Mutating a nanobody against EC-YbbN

The target is the thioredoxin domain-containing protein EC-YbbN from Enterobacteriaceae: MLASQFGLRAIPTVYLFQNGQPVDGFEGPQPEEAVRALLDKFLPREEELKAQQALALMEEENYAEALPLLKDAWQLSNQESQIGLLLAETLIALHRSDEAETVLKTVPLQDQDTRYQGLVAQIELLKKPPTRRKFSNCSSR

The starting nanobody and first reference, numbered sequentially along its chain: QVQLQESGGGLVQPGGSLRLSCAASGSTIDRYFVGWYRQPPGKQREWVATITDRGATAYADSVKGRFAISRDNAKNTVYLQMNDLKPEDTAVYYCNAYRLYDSSWGQGTQVTVSS

Computed backbone of the complex, before any changes:
């Protein structure tokens, strides 16, 4: 029951408050489906929740646990670029550069910023075979 | 949020060198990707170089072999060494720091390459 969502001004009346301000509401009794629909307007989307959870895991360098959340969030968001960049970063940290490259190919030109450019560079660095030190004296590392 | 201040710009003759600095404050830069951008007179801002938190680098074709980006996390600073400067390198140079969703820009430093 959503009685905890806010104070009632007239019975039966339901108002939804955010930061102390009324943002929506009902007047009169409502079926559960209408109440649920009202709340869905203000709840975060599933991909946003998964991305926020993944960001916390990435901050702790727990890329293994972040990966499934980012894959789900990326699919749910229809391949939103900022989530794709987080997914690629996570894949690179897990040494899965081929998969990261596939994700980066979906990023449109207008979203190819500092983050994108650095991730491409890190993939190139990870693809370099180990070299005998005697023959390598210039690298992009 | 990290704050950035560029320095090291100036007037230089063709073929000369300059080193730009991007000094960070408010937060350490060590986990940030840092990019250099430039805006030539009357033109759009364009990407120049990027360095990742792990030291991987990338360069625009127009500057490869002439510019080198580096970082010194102990000084909380990223550098752009610019060699063999050409008149087309004349621009306001900006640095940009990016981490997760956090992004910051500096105010820019003028580089003028002229006889």

All structures and outcomes described here are computed predictions, and none is a laboratory measurement.

1. What happens on changing the nanobody's alanine 56 to valine and leucine 100 to glycine? The mutant ranks far lower than the reference. Ala56 in CDR2 originally rests against target Ala121, Gln122 and Leu125, while Leu100 in CDR3 covers target Leu55 and Met58. The mutant has no reliable placement, which could reflect crowding by valine, lost hydrophobic contact at glycine, or both.

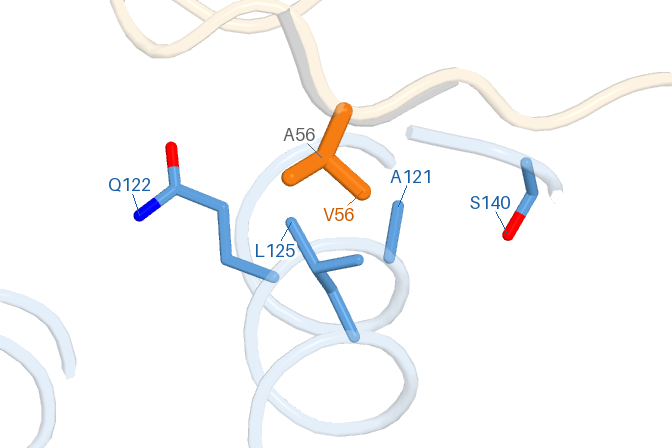
Alanine 56 to valine, overlaid on the reference pose near target Ala121, Gln122 and Leu125, with the old side chain gray, the new one orange and target residues blue. Only one of the repeated predictions is pictured each time, with dashes for its possible hydrogen bonds; the text follows the consensus of the predictions, so the two can differ.

2. How does threonine 57 to glycine fare? This mutant is predicted to bind far more weakly. Thr57 only grazes target Ala121, so contacts do not explain why the binding mode becomes uncertain. Glycine may make CDR2 too flexible.

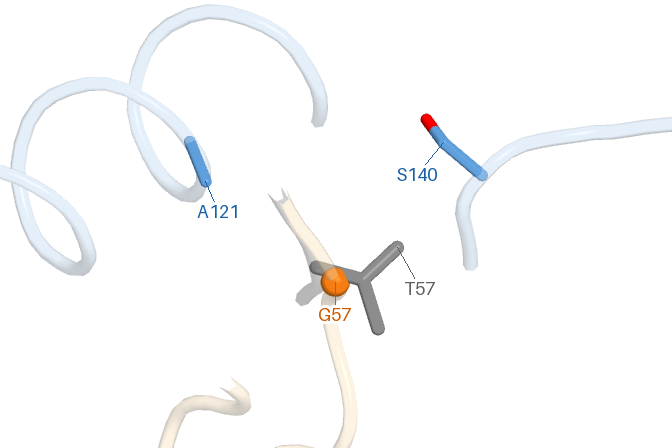
Threonine 57 to glycine, overlaid on the reference pose near target Ala121.

3. What about glycine 35 to glutamate with tyrosine 101 to asparagine? The result is expected to be a weaker binder. In the reference, Gly35 lightly meets target Thr114, and Tyr101 lies against target Leu55, Gln82 and Leu86. No dependable complex emerges for the mutant. A charge in a tight space and the loss of an aromatic ring are both plausible causes.

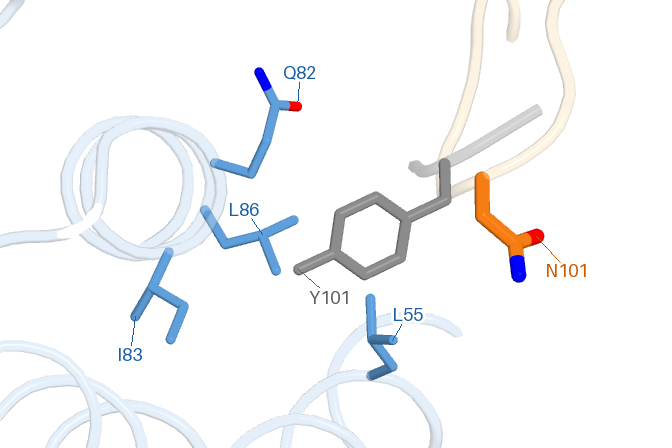
Tyrosine 101 to asparagine, overlaid on the reference pose near target Leu55, Gln82 and Leu86.

4. What follows from phenylalanine 33 to leucine plus tyrosine 98 to phenylalanine? The pair ranks far lower. The nanobody's Phe33 normally sits against target Arg115, Gly118 and Leu119, with its Tyr98 against target Thr114 and Arg115. Both mutations alter contacts with the same helix, and the mutant's position is unresolved, so neither can be singled out.

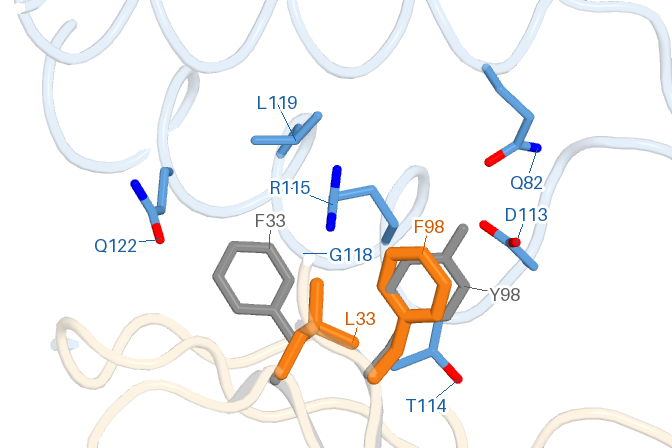
Phenylalanine 33 to leucine and tyrosine 98 to phenylalanine, overlaid on the reference pose near target Thr114, Arg115 and Gly118.

5. And phenylalanine 33 to valine alone? It is predicted to bind more weakly, with no convincing fit to the target. Because target Gly118 has no side chain, a flat ring can lie close to the helix there. Short, branched valine probably cannot cover the same surface.

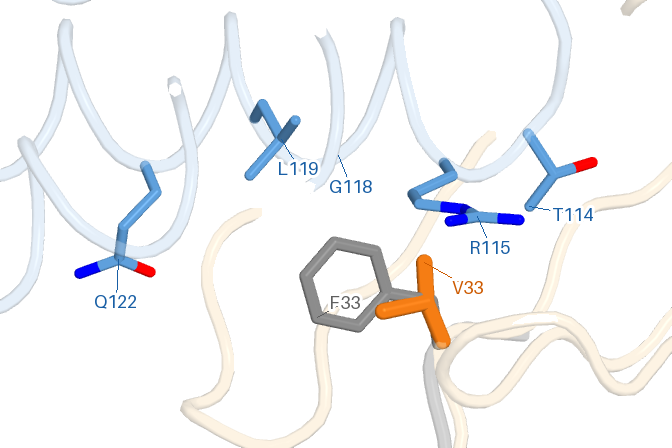
Phenylalanine 33 to valine, with target Arg115, Gly118 and Leu119.

6. What does alanine 56 to tyrosine do? The mutant ranks about level with the reference and is not kept. The nanobody is modelled in a different pose, where Tyr56 meets target Lys41 and Phe42 instead of Ala121, Gln122 and Leu125. The tie therefore does not show that a large ring fits in alanine's original place.

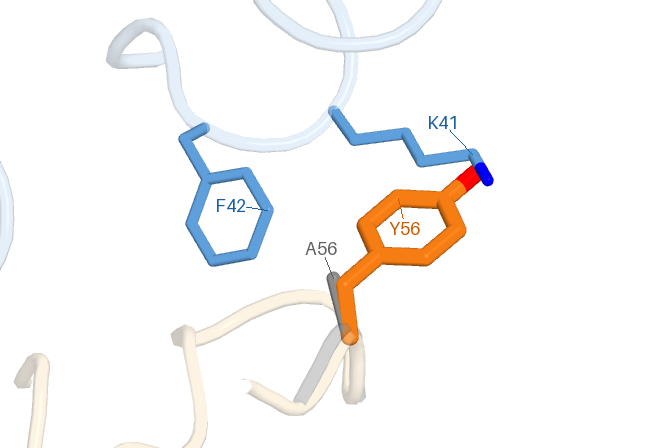
Alanine 56 to tyrosine near target Lys41 and Phe42, with the reference overlaid on the mutant's pose.

7. How do tyrosine 101 to phenylalanine and serine 103 to asparagine fare together? This mutant is predicted to bind more tightly and becomes the reference. Phe101 keeps the contact with target Leu55 but gives up Gln82 and Leu86, while the nanobody's Leu100 gains contact with target Glu59. Position 103 has no lasting target contact before or after. Removing the hydroxyl may let CDR3 settle better, though the mutations are not tested separately.

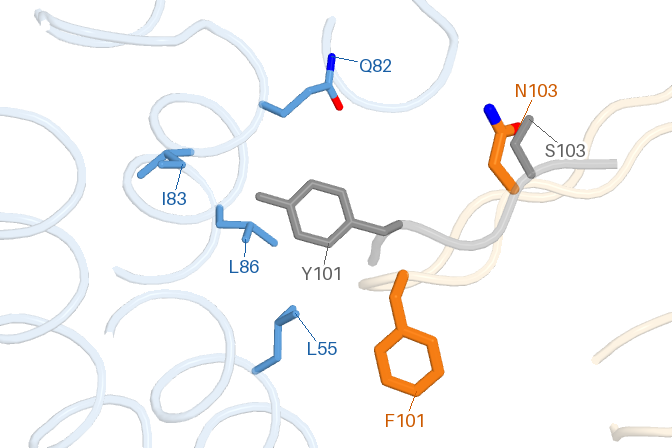
Tyrosine 101 to phenylalanine and serine 103 to asparagine, with target Leu55, Gln82 and Leu86.

8. What comes of tyrosine 98 to lysine with arginine 99 to tyrosine? The mutant ranks lower. In the reference, Tyr98 hydrogen-bonds to target Gln82 and leans on target Arg115, while Arg99 forms a salt bridge with target Glu59. The mutant sits differently: Lys98 finds no consistent partner, and Tyr99 meets target Glu48, Glu80 and Gln82, hydrogen-bonding to Glu80. These contacts apparently do not make up for those lost.

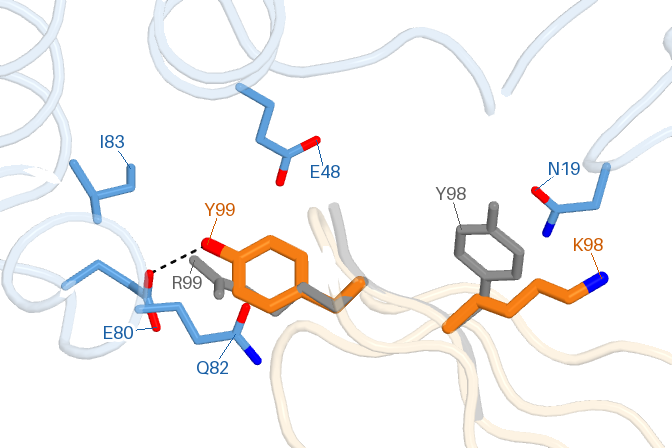
Tyrosine 98 to lysine and arginine 99 to tyrosine near target Glu48, Glu80 and Gln82, with the reference overlaid on the mutant's pose.

9. What is the effect of aspartate 30 to glycine? Predicted binding is essentially unchanged, and the reference stays. Neither residue engages the target consistently, which may be why the side chain is dispensable.

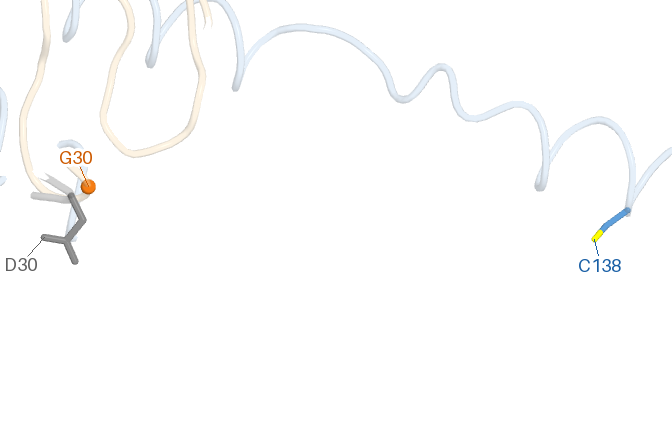
Aspartate 30 to glycine, with target Cys138.

10. How about phenylalanine 33 to leucine with aspartate 53 to tyrosine? This is expected to be a far weaker binder, and it cannot be placed reliably. Asp53 has no regular target partner, whereas Phe33 covers target Arg115, Gly118 and Leu119. Losing that ring is a likely cause, given the other mutants at position 33, but Tyr53 may contribute.

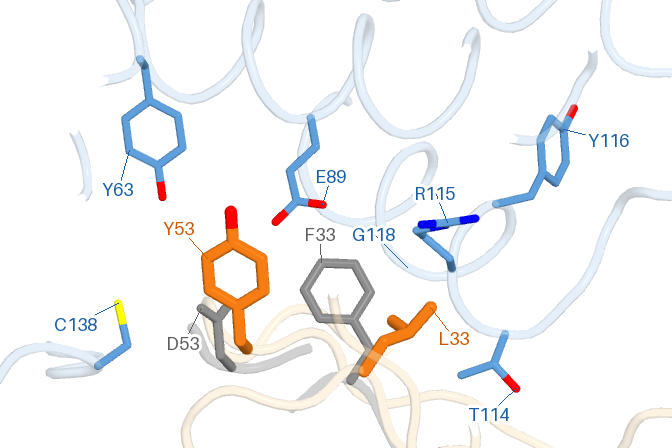
Phenylalanine 33 to leucine and aspartate 53 to tyrosine, overlaid on the reference pose near target Arg115 and Gly118.

11. What does leucine 100 to glycine do by itself? It ranks far lower. Leu100 lies against target Leu55, Met58 and Glu59, and without it no clear binding mode appears. Glycine probably both uncovers this largely hydrophobic patch and loosens CDR3. This mutation could be enough to explain the first mutant's result.

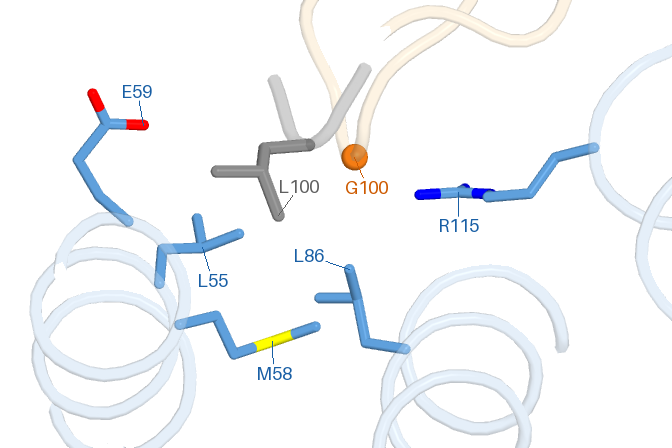
Leucine 100 to glycine, overlaid on the reference pose near target Leu55, Met58 and Glu59.

12. Where does arginine 54 to valine lead? The mutant ranks higher and becomes the reference. Arg54 only brushes target Gln122, whereas Val54 sits against it. A compact side chain may settle there more readily than long, flexible, charged arginine.

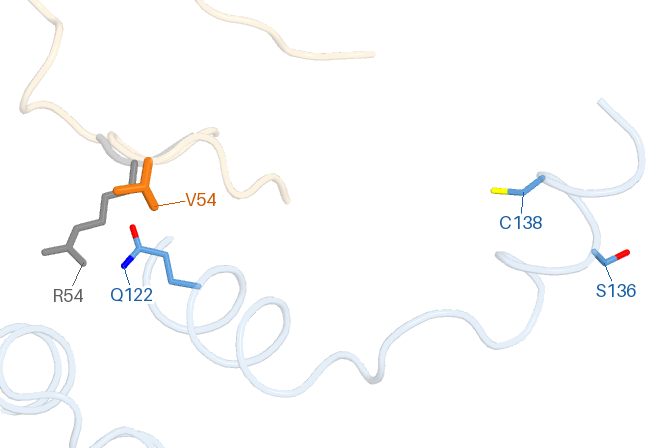
Arginine 54 to valine, with target Gln122, Ser136 and Cys138.

13. What about tyrosine 98 to glutamine? It is predicted to bind far more tightly and is carried forward as the reference. In the preceding reference, Tyr98 hydrogen-bonds to target Gln82 and Arg115 and rests on the latter. Gln98 instead lies against target Thr114 and hydrogen-bonds to target Asp113 and the backbone of Arg115. Its slim amide, both a donor and an acceptor, seems well suited to the polar groups at the start of this helix.

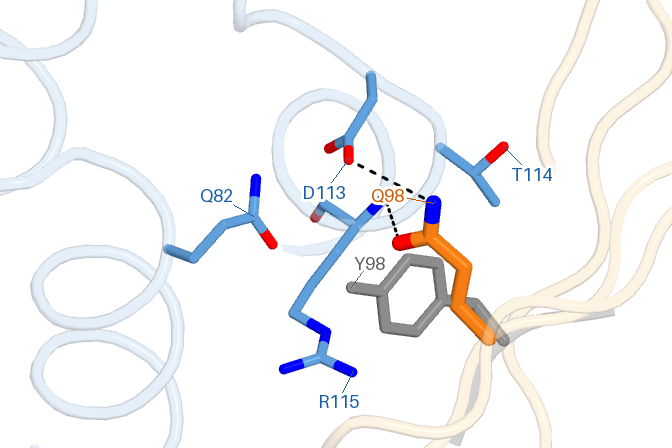
Tyrosine 98 to glutamine, with target Gln82, Asp113, Thr114 and Arg115.

14. What happens with threonine 52 to aspartate and alanine 56 to phenylalanine? A far weaker binder is expected. Thr52 normally touches target Gly118 and hydrogen-bonds to target Gln122, and Ala56 fits against the same helix. The mutant lacks a trustworthy pose. Burying a charge, adding a bulky ring, or both may disrupt the close fit.

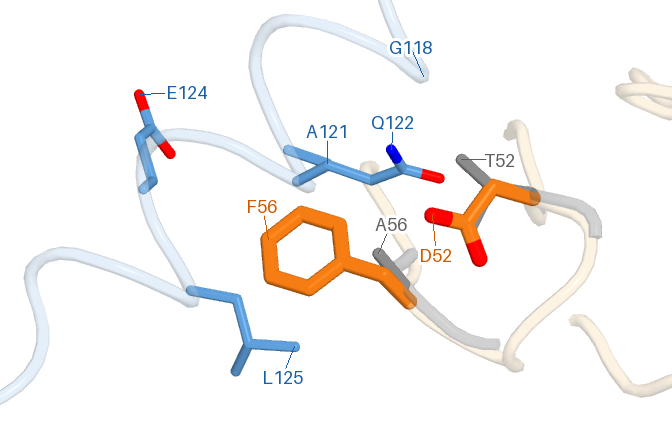
Threonine 52 to aspartate and alanine 56 to phenylalanine, overlaid on the reference pose near target Gly118, Gln122 and Leu125.

15. How does arginine 31 to tyrosine combine with threonine 52 to aspartate? The combination ranks far lower, and its placement is uncertain. It removes the reference's salt bridge from Arg31 to target Glu61 and replaces the threonine that hydrogen-bonds to target Gln122. Either change could matter.

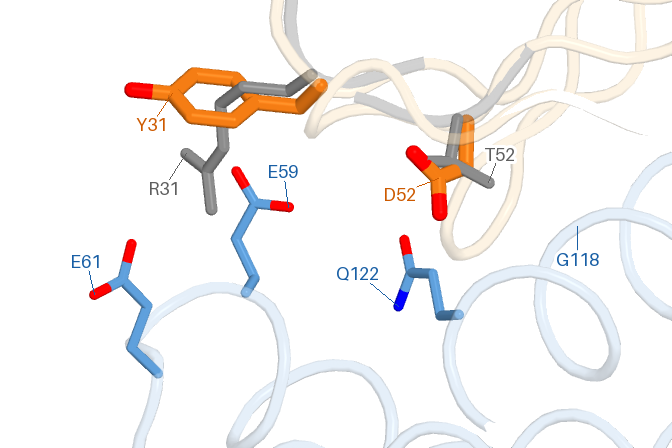
Arginine 31 to tyrosine and threonine 52 to aspartate, overlaid on the reference pose near target Glu61, Gly118 and Gln122.

16. What results from threonine 52 to aspartate with leucine 100 to threonine? The mutant is predicted to bind far more weakly, with no well-defined complex. Besides altering the contact with target Gly118 and Gln122, it puts a smaller, more polar residue where Leu100 covers target Leu55, Met58 and Glu59. Every mutant with Asp52 ranks far lower, which casts suspicion on that residue, but it is never tested alone.

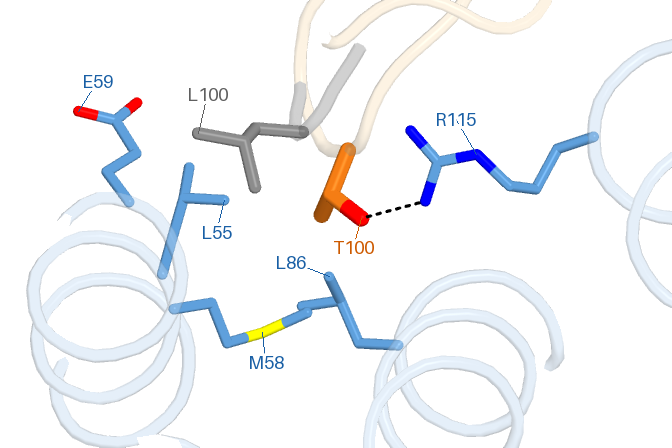
Leucine 100 to threonine, with target Leu55, Met58 and Glu59.

The best design overall is mutant 13, which ranks far higher than the start and has a confidently predicted interface. It carries arginine 54 to valine, tyrosine 98 to glutamine, tyrosine 101 to phenylalanine and serine 103 to asparagine.

Its sequence: QVQLQESGGGLVQPGGSLRLSCAASGSTIDRYFVGWYRQPPGKQREWVATITDVGATAYADSVKGRFAISRDNAKNTVYLQMNDLKPEDTAVYYCNAQRLFDNSWGQGTQVTVSS

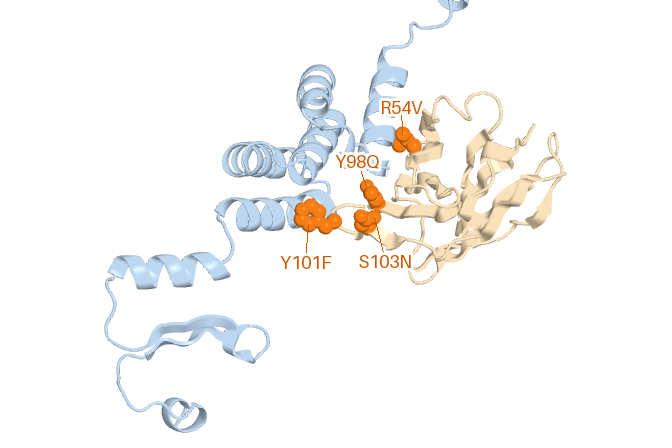
The whole final complex, with the target pale blue, the nanobody pale orange and side chains that differ from the start as orange spheres.

The predictions favor a nanobody that fits closely along the target helix from Thr114 to Leu125. On the nanobody, that means an aromatic ring at 33, compact side chains at 52, 54 and 56, and a hydrogen-bonding glutamine at 98. Its Tyr37, Trp47, Thr50 and Asn96 also meet this helix, though no mutant tests them.

On the neighbouring target surface, the predictions favor the nanobody's hydrophobic Leu100 and Phe101 around target Leu55, with its Arg99 and Arg31 pairing with target Glu59 and Glu61, respectively. They disfavor glycine at nanobody positions 57 and 100 and loss of the ring at 33. Less certainly, since the evidence comes from paired mutations, they argue against acidic residues at 35 or 52 and against replacing either salt-bridging arginine.